# Side-chain swaps in an antibody Fv against an Enterococcus DUF3892 protein

The starting design was an antibody Fv, modelled with its heavy-chain loops gathered around a helix of the DUF3892 domain-containing protein from Enterococcus.

Target sequence: MARATKIRMNDSKGFSNDVTEIKDIYLTGVKQPAYYSKESIYDFIKGGNTVDVNIYPYPKLIPAMRNGQRYVRSEPNDTPNDNLLKLPRD

Starting design: VH: EVQLVESGAEVKKPGSSVKVSCKASGYTFTSYNMHWVRQAPGQGLEWMGGIYPHFGVTYYAQKFQGRVTITADESTSTAYMELSSLRSEDTAVYYCARTPYEEEEFSVVWGQGTTVTVSS VL: QSALTQPASVSGSLGQSVTISCTGTSSDVGNYGYVSWYQQHPGKAPNLMIYETTRASGVSNRFSGSKSGNTASLTISGLQAEDEADYYCSSATDGDTYVFGGGTKLTVL

Backbone model:
């Protein structure tokens, strides 16, 4: 199971609560654990694959688009912030 | 223009292994799932597993877990399926198949099939 | 572990309609299952006909897919001789696994 464990934000956006400002995401459960671009993860999910977020209850990532920009976010929950944004930031 | 070309037919003895190749062309090999499906003579289709080459993520049907290994070589755009501890009931045609990416035409591309015969 | 149940055979006359059923569970056919339909002629690889409710590229509008509860259905209208083939449903389940139904042989009378 591919799993998102850390995020990196775009330059100067380290404290942003905007999920579209995520630059890349560290994946485990892949051949080579590393940071992968949000676009490559978007393509992975669109190809019919699953990534979960390493925050209980481990929601799945879903593909999303804003203004032509491909990105990913976590399944909706009861909190105002996306679980993906709660991951440790590098 | 999308093509999947599989390796040639094989005759194997029980207890041995077989490795079938599937060479892809005409698309971005690393960004699509490649699946392996087999069909025994006169029987239905059976999914064995798949791979997403860019991340090296593999999936296996429970029935084949421990006997099947699926790999991909990005430099040659080739997927491989290796089945070990062969038995006579493994006699089948083995297909590779590339499944669709949602933003493109909905199509599945199949290899021509590789006949594997297991006989003593 | 999910299993997809199809009738072993169905038949219909030229110009008529037939429906092939594929019954599973909520996890393989229901909310989190993606059901596809494949046509296979003797000696050939399968062809994707329907992906969920969308026809694959080049597939006639005589083919349609639907889903109700835990049963998916393939309907073929205006039957033609070339429709005589084996038909398989498949599901991509919530566990990123796939399963095929047992197949249905369609005979055109």
């Amino acid at each position: 199971m591919a799993r998102a464990t850390k995020i990196r934000m775009n330059d100067s956006k380290g404290f942003s609560n905007d999920v579209t400002e995520i630059k890349d995401i560290y994946l485990t459960g892949v051949k080579q654990p590393a940071y992968y671009s949000k676009e490559s993860i978007y393509d992975f999910i669109k190809g019919g694959n699953t990534v979960d977020v390493n925050i209980y209850p481990y929601p799945k990532l879903i593909p999303a688009m804003r203004n032509g920009q491909r990105y990913v976010r976590s399944e909706p929950n009861d909190t105002p912030n996306d679980n993906l944004l709660k991951l440790p930031r590098d | 223009e999308v093509q999947l070309v599989e390796s040639g037919a094989e005759v194997k003895k029980p207890g041995s292994s077989v490795k079938v190749s599937c060479k892809a062309s005409g698309y971005t090999f690393t960004s699509y799932n490649m699946h392996w499906v087999r069909q025994a003579p006169g029987q239905g289709l059976e999914w064995m597993g798949g791979i997403y080459p860019h991340f090296g993520v593999t999936y296996y049907a429970q029935k084949f877990q421990g006997r099947v290994t699926i790999t991909a070589d990005e430099s040659t755009s080739t997927a491989y399926m290796e089945l070990s501890s062969l038995r006579s009931e493994d006699t089948a045609v083995y297909y590779c198949a590339r499944t669709p990416y949602e933003e493109e035409e909905f199509s599945v591309v199949w290899g021509q099939g590789t006949t594997v015969t297991v006989s003593s | 572990q999910s299993a997809l149940t199809q009738p072993a055979s169905v038949s219909g006359s030229l110009g008529q309609s037939v429906t092939i059923s594929c019954t599973g569970t909520s996890s393989d056919v229901g909310n989190y299952g993606y059901v596809s339909w494949y046509q296979q002629h003797p000696g050939k690889a399968p062809n994707l006909m329907i992906y969920e409710t969308t026809r694959a590229s080049g597939v006639s509008n005589r083919f349609s897919g639907s889903k109700s509860g835990n049963t998916a259905s393939l309907t073929i209208s205006g039957l033609q001789a070339e429709d005589e083939a084996d038909y398989y449903c498949s599901s991509a389940t919530d566990g990123d696994t796939y399963v095929f139904g047992g197949g249905t042989k369609l005979t055109v009378l």

Every structure and outcome here reflects a computed view of the interface, and none was measured at the bench. Binder residues carry H: or L: for the heavy or light chain, numbered sequentially along each chain, and residues without a prefix belong to the target.

From CDR-H2, H:Phe55 nestled among Leu27, Val30, Tyr36, Ser40, Ile41 and Phe44, with a main-chain hydrogen bond to Lys31. H:Val57 lay against Val30 and Phe44, and H:Tyr52 against Phe44. At the end of the helix, H:Asn33 hydrogen-bonded to the Gly47 backbone and to Asn49, which also bonded to H:Tyr59.

From CDR-H3, H:Tyr101 rested on Asp43 and Lys46, H:Glu102 formed a salt bridge with Lys46, and H:Glu103 hydrogen-bonded to Tyr42. The light chain added a salt bridge from L:Asp94 to Lys60 and a hydrogen bond from L:Asp96 to Thr50.

## Arginine in place of L:Tyr98

The candidate with arginine in place of L:Tyr98 was predicted to bind more avidly than the start. The tyrosine, in CDR-L3, had made no lasting contact with the target, and the arginine only grazed Gly47 and Gly48. Nearby, L:Asp96 settled against Asn49 and Thr50 and gained a hydrogen bond to the Thr50 backbone. With so little direct contact, the benefit may have come from removing a bulky ring. This became the working design.

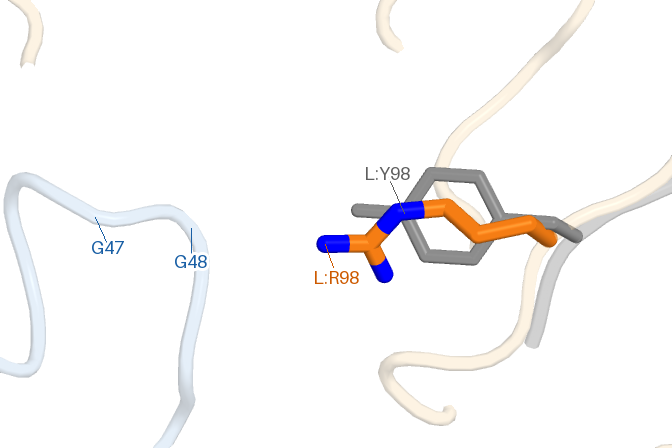
Arginine (orange) in place of L:Tyr98 (gray), with target residues Gly47 and Gly48 in blue. Only one of the repeated predictions is pictured each time, with dashes for its possible hydrogen bonds; the text goes by what most predictions agree on, which may be fewer bonds.

## Histidine in place of H:Tyr101

The next swap put histidine in place of H:Tyr101, and the computed affinity rose. Histidine gave up the tyrosine's hydrogen bond to Asp43, but kept the packing on Asp43 and Lys46 and extended it to Gly47. Its neighbour H:Glu102 gained a main-chain hydrogen bond with Lys46. The smaller ring probably let CDR-H3 lie closer to the end of the helix. The swap was carried forward alongside L:Arg98.

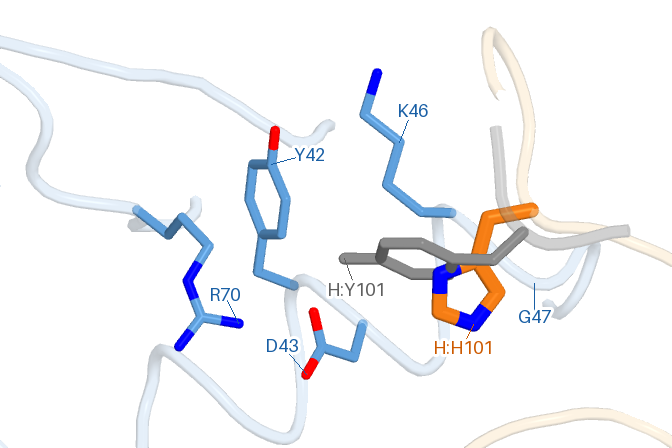
Histidine in place of H:Tyr101, with target residues Tyr42, Asp43, Lys46, Gly47 and Arg70.

## Tryptophan in place of H:Tyr52

With tryptophan in place of H:Tyr52, the modelled grip was far looser than before. In the working design, the tyrosine both leaned on Phe44 and hydrogen-bonded to its backbone. The candidate could not be placed reliably on the target, so there were no new contacts to read. An indole is larger and lacks the hydroxyl, and presumably could not reproduce that fit. The tyrosine stayed.

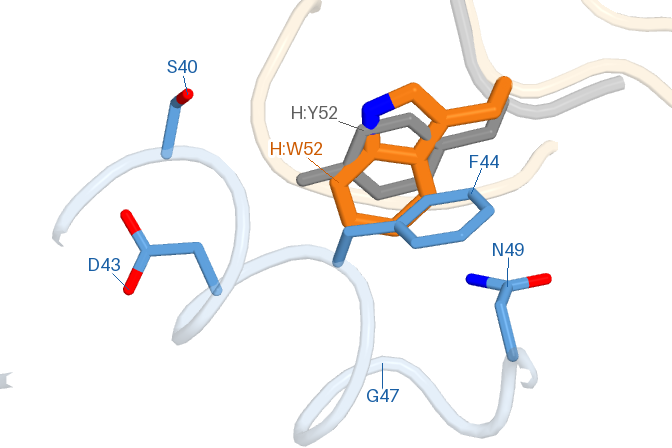
Tryptophan in place of H:Tyr52, laid onto the working design's pose beside target residues Ser40, Asp43, Phe44, Gly47 and Asn49.

## Threonine in place of H:Val57

Threonine in place of H:Val57 seemed to hurt predicted binding badly. Valine had sat snugly against Val30 and Phe44, whereas threonine merely brushed them. The two side chains are nearly the same shape, so the likely cost was putting a hydroxyl where a methyl had met a greasy surface. The swap was dropped.

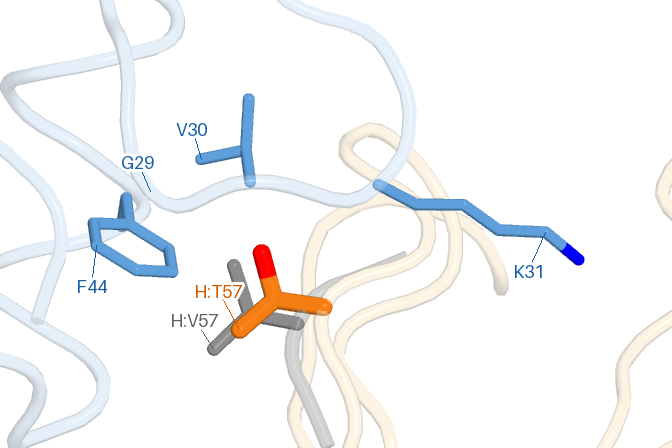
Threonine in place of H:Val57, with target residues Gly29, Val30, Lys31 and Phe44.

## Phenylalanine in place of H:His101

Bearing phenylalanine in place of H:His101, the binder was predicted to bind less strongly. The new ring touched Asp43 but no longer Lys46 or Gly47. H:Glu102 lost both its salt bridge and its main-chain bond with Lys46, and H:Tyr52 lost its bond to the Phe44 backbone. A larger, nonpolar ring apparently suited this charged stretch of helix less well and unsettled its neighbours. Histidine was retained.

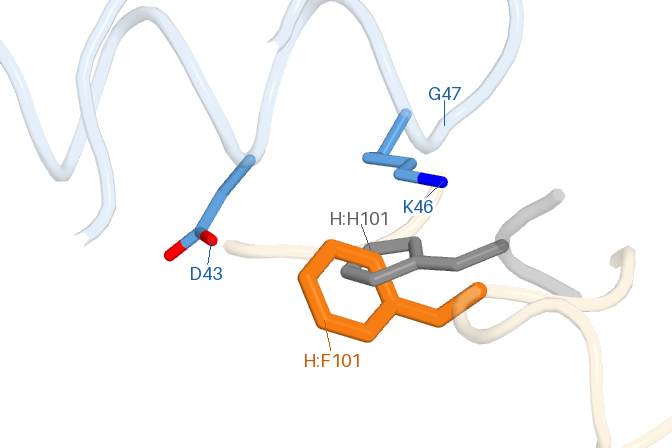
Phenylalanine in place of H:His101, with target residues Asp43, Lys46 and Gly47.

## Leucine in place of H:Asn33

As for leucine in place of H:Asn33, it bound far worse in the prediction. Asparagine had hydrogen-bonded to the Gly47 backbone and to Asn49, and with leucine no trustworthy pose emerged. Leucine is of similar size, but its side chain can neither donate nor accept a hydrogen bond, which plausibly explains the loss. The working design was unchanged.

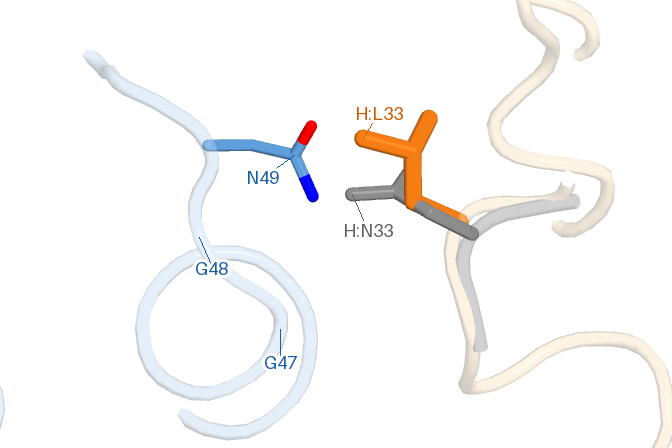
Leucine in place of H:Asn33, laid onto the working design's pose beside target residues Gly47, Gly48 and Asn49.

## Leucine in place of L:Arg98

The candidate with leucine in place of L:Arg98 was predicted to bind about as avidly as the working design. Arginine had only skimmed Gly48, and leucine made no persistent contact. L:Asp96 lost its packing on Asn49 and its bond to the Thr50 backbone at no evident cost. Neither those contacts nor the positive charge therefore seemed to explain the earlier gain, which more likely came from losing the tyrosine. Arginine stayed.

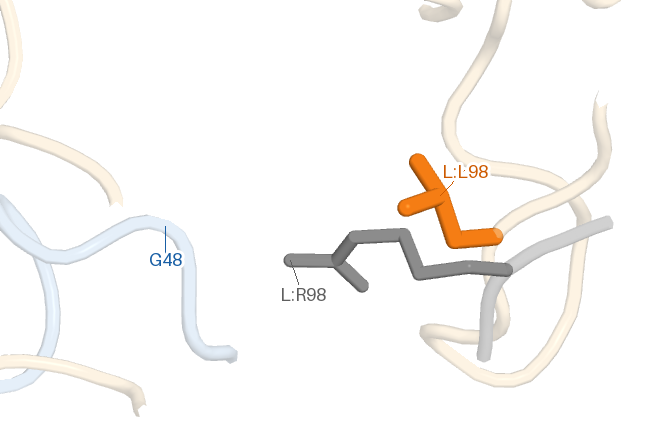
Leucine in place of L:Arg98, with target residue Gly48.

## Leucine in place of H:His101

When leucine was put in place of H:His101, the computed affinity fell. Leucine held on to Lys46 but let go of Asp43 and Gly47, and the salt bridge from H:Glu102 to Lys46 disappeared again. Taken with tyrosine and phenylalanine, this suggested that the site preferred a ring that was both compact and polar. The candidate was set aside.

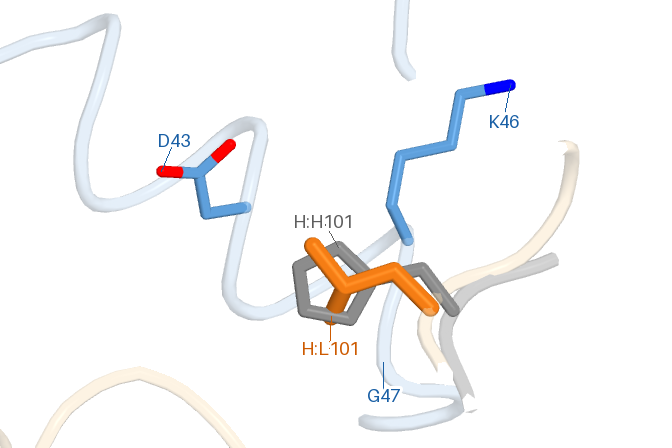
Leucine in place of H:His101, with target residues Asp43, Lys46 and Gly47.

## Asparagine in place of H:Tyr52

Asparagine in place of H:Tyr52 left the modelled grip much looser, and the complex had no dependable arrangement. Asparagine can form hydrogen bonds, but it was probably too short to reach the Phe44 backbone as tyrosine had, and it offered no ring to lay against that residue. It was not kept.

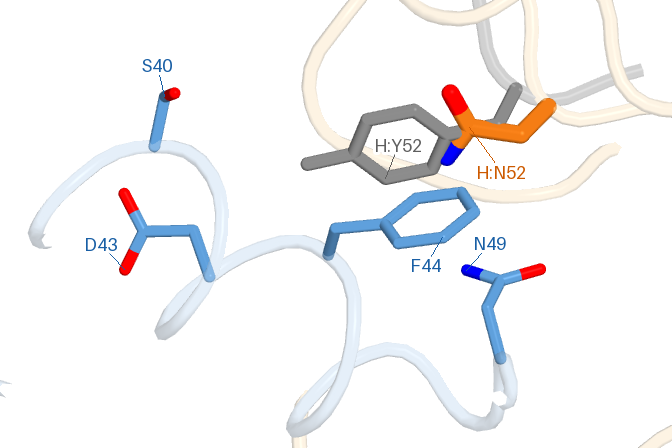
Asparagine in place of H:Tyr52, with target residues Ser40, Asp43, Phe44 and Asn49.

## Valine in place of H:Tyr52

Valine in place of H:Tyr52 appeared to damage predicted binding severely. Again the pose was too uncertain to interpret. A short, branched side chain presumably could not span the distance to Phe44, so hydrophobic character alone seemed no substitute for tyrosine's reach and hydrogen bond. The working design kept its tyrosine.

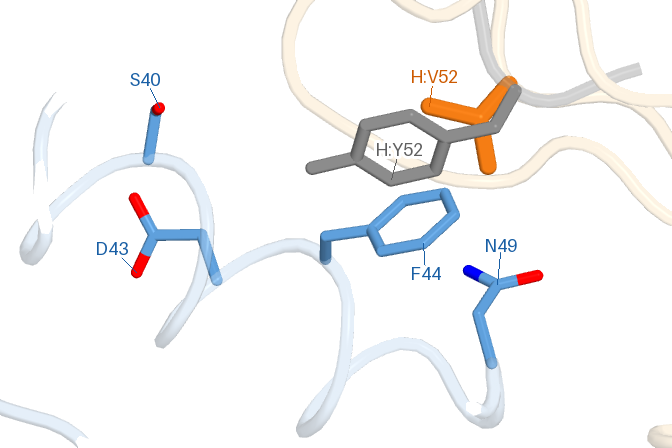
Valine in place of H:Tyr52, with target residues Ser40, Asp43, Phe44 and Asn49.

## Tyrosine in place of H:Phe55

Carrying tyrosine in place of H:Phe55, the binder was computed to bind far less strongly. Phenylalanine had filled the largely hydrophobic pocket lined by Leu27, Val30, Tyr36, Ser40, Ile41 and Phe44, and the candidate found no convincing seat on the target. The only addition was a hydroxyl, which likely lacked room there or would have been buried without a good partner. Phenylalanine stayed.

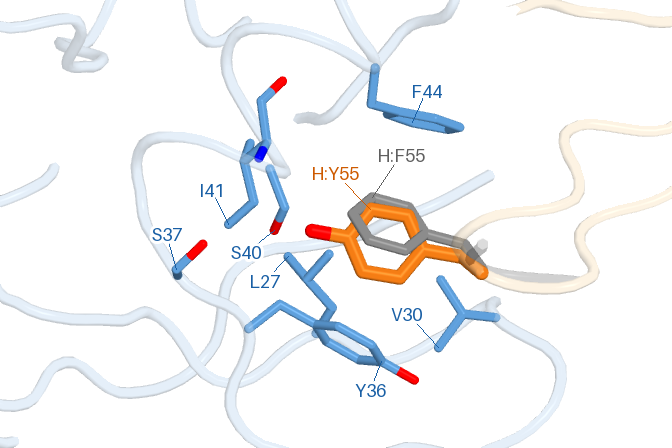
Tyrosine in place of H:Phe55, laid onto the working design's pose among target residues including Leu27, Val30, Tyr36, Ile41 and Phe44.

## Valine in place of H:Phe106

As for valine in place of H:Phe106, it bound better in the prediction. Neither side chain at this CDR-H3 position was in steady touch with the target, and the one change elsewhere was that H:Tyr59 stopped packing against Asn49. The contacts did not explain the gain, although an effect on the loop's own shape was conceivable. Valine joined L:Arg98 and H:His101 in the working design.

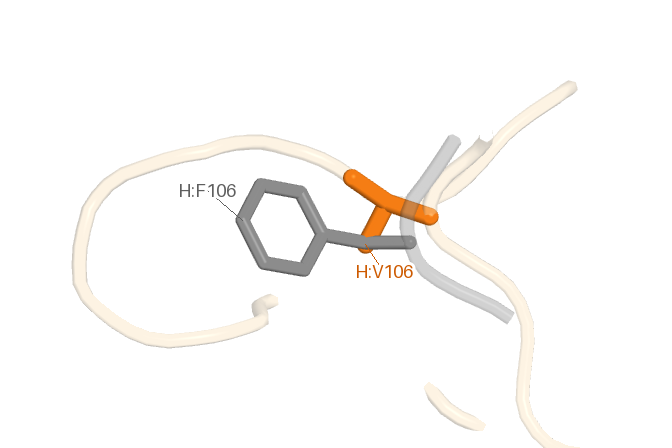
Valine in place of H:Phe106, with no target residue near enough to be drawn.

## Asparagine in place of L:Asp96

The candidate with asparagine in place of L:Asp96 was predicted to bind far less avidly than the working design. Aspartate had lain against Asn49 and Thr50, hydrogen-bonding to both the side chain and the backbone of Thr50. Asparagine kept only the side-chain bond. A carboxylate accepts hydrogen bonds at both oxygens, which may have suited this loop better than an amide. Some of the same contacts had been lost harmlessly with L:Leu98, so the charge itself or the packing on Thr50 may have mattered more. Aspartate was retained.

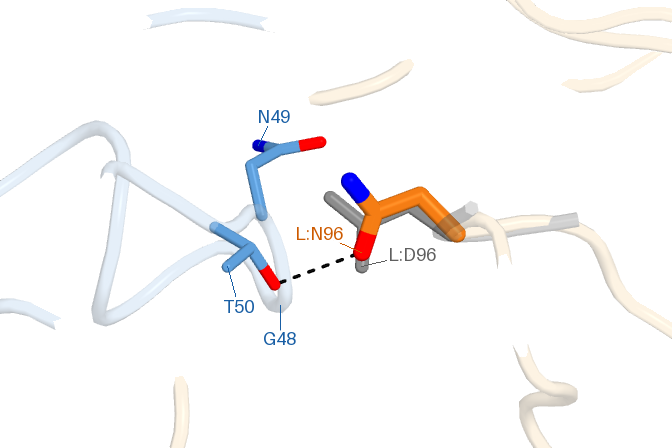
Asparagine in place of L:Asp96, with target residues Gly48, Asn49 and Thr50.

## Tyrosine in place of H:Gly56

With tyrosine put in place of H:Gly56, the computed affinity fell. Glycine had scarcely reached Lys31, while tyrosine packed against it, so the contacts alone did not account for the decline. Glycine allows backbone angles that other residues adopt poorly, and the turn between H:Phe55 and H:Val57 may have relied on that. The swap was discarded.

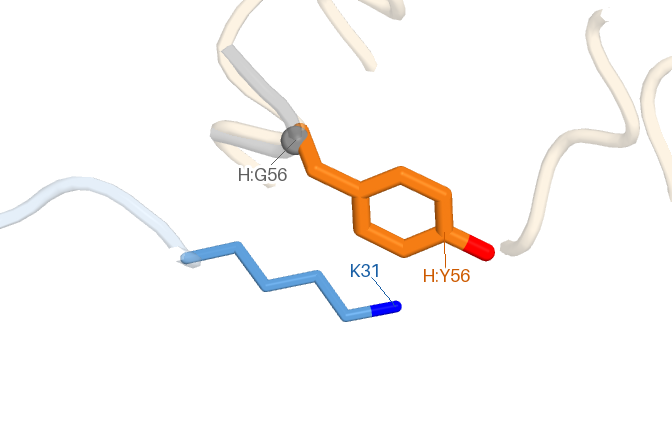
Tyrosine in place of H:Gly56, with target residue Lys31.

## Aspartate in place of H:Asn33

Aspartate in place of H:Asn33 gave a looser modelled grip than before. It kept the hydrogen bond to Asn49 but lost the one to the Gly47 backbone, probably because a backbone carbonyl needs a donor, which aspartate lacks.

The surrounding contacts shifted too. H:Tyr52 moved its backbone partner from Phe44 to Ser40, H:Tyr59 lost its bond to Asn49, and H:His101 came off Gly47. New packing of H:His54 on Tyr36 and H:Glu103 on Tyr42 evidently did not compensate, and asparagine stayed.

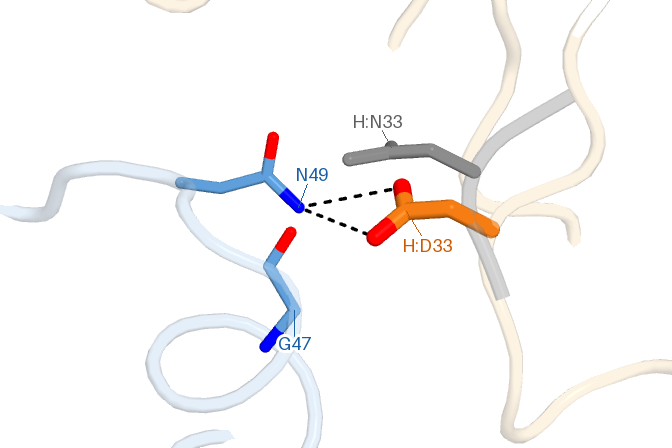
Aspartate in place of H:Asn33, with target residues Gly47 and Asn49.

## Phenylalanine in place of H:Tyr52

Phenylalanine in place of H:Tyr52 seemed to hurt predicted binding. The ring still met Phe44 and now touched Asp43, but without the hydroxyl the bond to the Phe44 backbone was gone. H:Ser31 gained packing on Asp43 and H:Tyr59 on Asn49, while H:His101 lost Gly47. The penalty was milder than with tryptophan, asparagine or valine, suggesting that a ring of this size did much of the work and the hydroxyl added to it. The swap was not adopted.

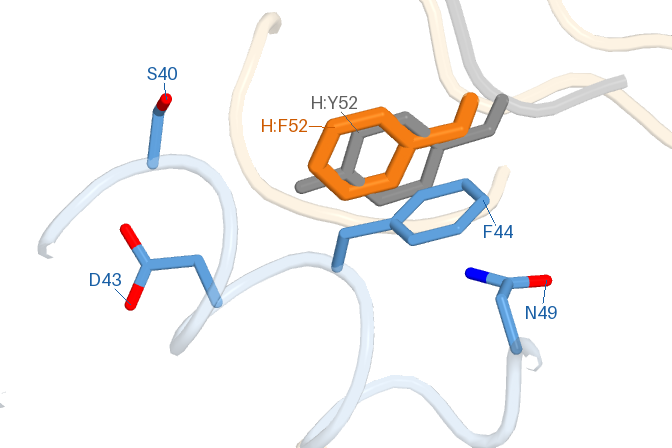
Phenylalanine in place of H:Tyr52, with target residues Ser40, Asp43, Phe44 and Asn49.

## The design with L:Arg98, H:His101 and H:Val106

The best design overall carried arginine in place of L:Tyr98, histidine in place of H:Tyr101 and valine in place of H:Phe106. It was predicted to bind far better than the start, with a confidently modelled interface.

Final design: VH: EVQLVESGAEVKKPGSSVKVSCKASGYTFTSYNMHWVRQAPGQGLEWMGGIYPHFGVTYYAQKFQGRVTITADESTSTAYMELSSLRSEDTAVYYCARTPHEEEEVSVVWGQGTTVTVSS VL: QSALTQPASVSGSLGQSVTISCTGTSSDVGNYGYVSWYQQHPGKAPNLMIYETTRASGVSNRFSGSKSGNTASLTISGLQAEDEADYYCSSATDGDTRVFGGGTKLTVL

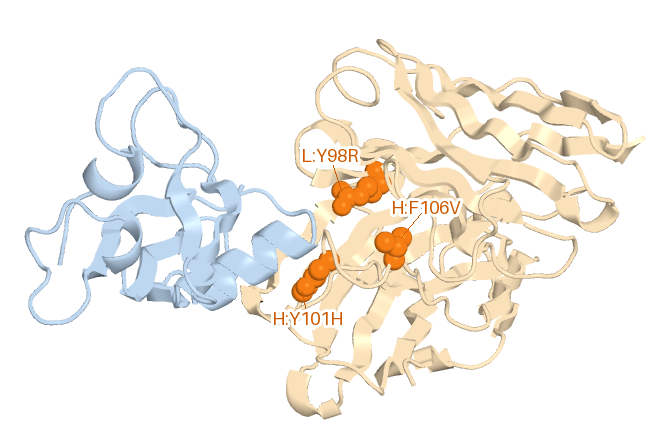
The whole final complex, with the target pale blue, the binder pale orange and the side chains that differ from the start as orange spheres.

## What the target wanted from a binder

The predictions favored a closely fitted hydrophobic core around Val30 and Phe44. That meant an unadorned phenyl ring at H:Phe55, a small nonpolar side chain at H:Val57 and glycine between them, with H:Tyr52 supplying both a ring and a hydroxyl. Extra polarity at H:Phe55 or H:Val57 was heavily penalized, as was a change of size and shape at H:Tyr52.

From Asp43 to Thr50, they favored specific polar partners: an amide donor at H:Asn33, a compact polar ring at H:His101 and a carboxylate at L:Asp96. Exchanging amide and acid was unfavorable at both H:Asn33 and L:Asp96, and so were the nonpolar replacements for H:Asn33 and H:His101. H:Glu102 and H:Glu103 formed salt bridges with Lys46 in the final model, though neither was varied.

At L:98 and H:106, which had little or no contact with the target, the predictions favored giving up the original aromatic rings. These outlying positions offered room for improvement, whereas in the core even the most conservative swaps lowered predicted binding.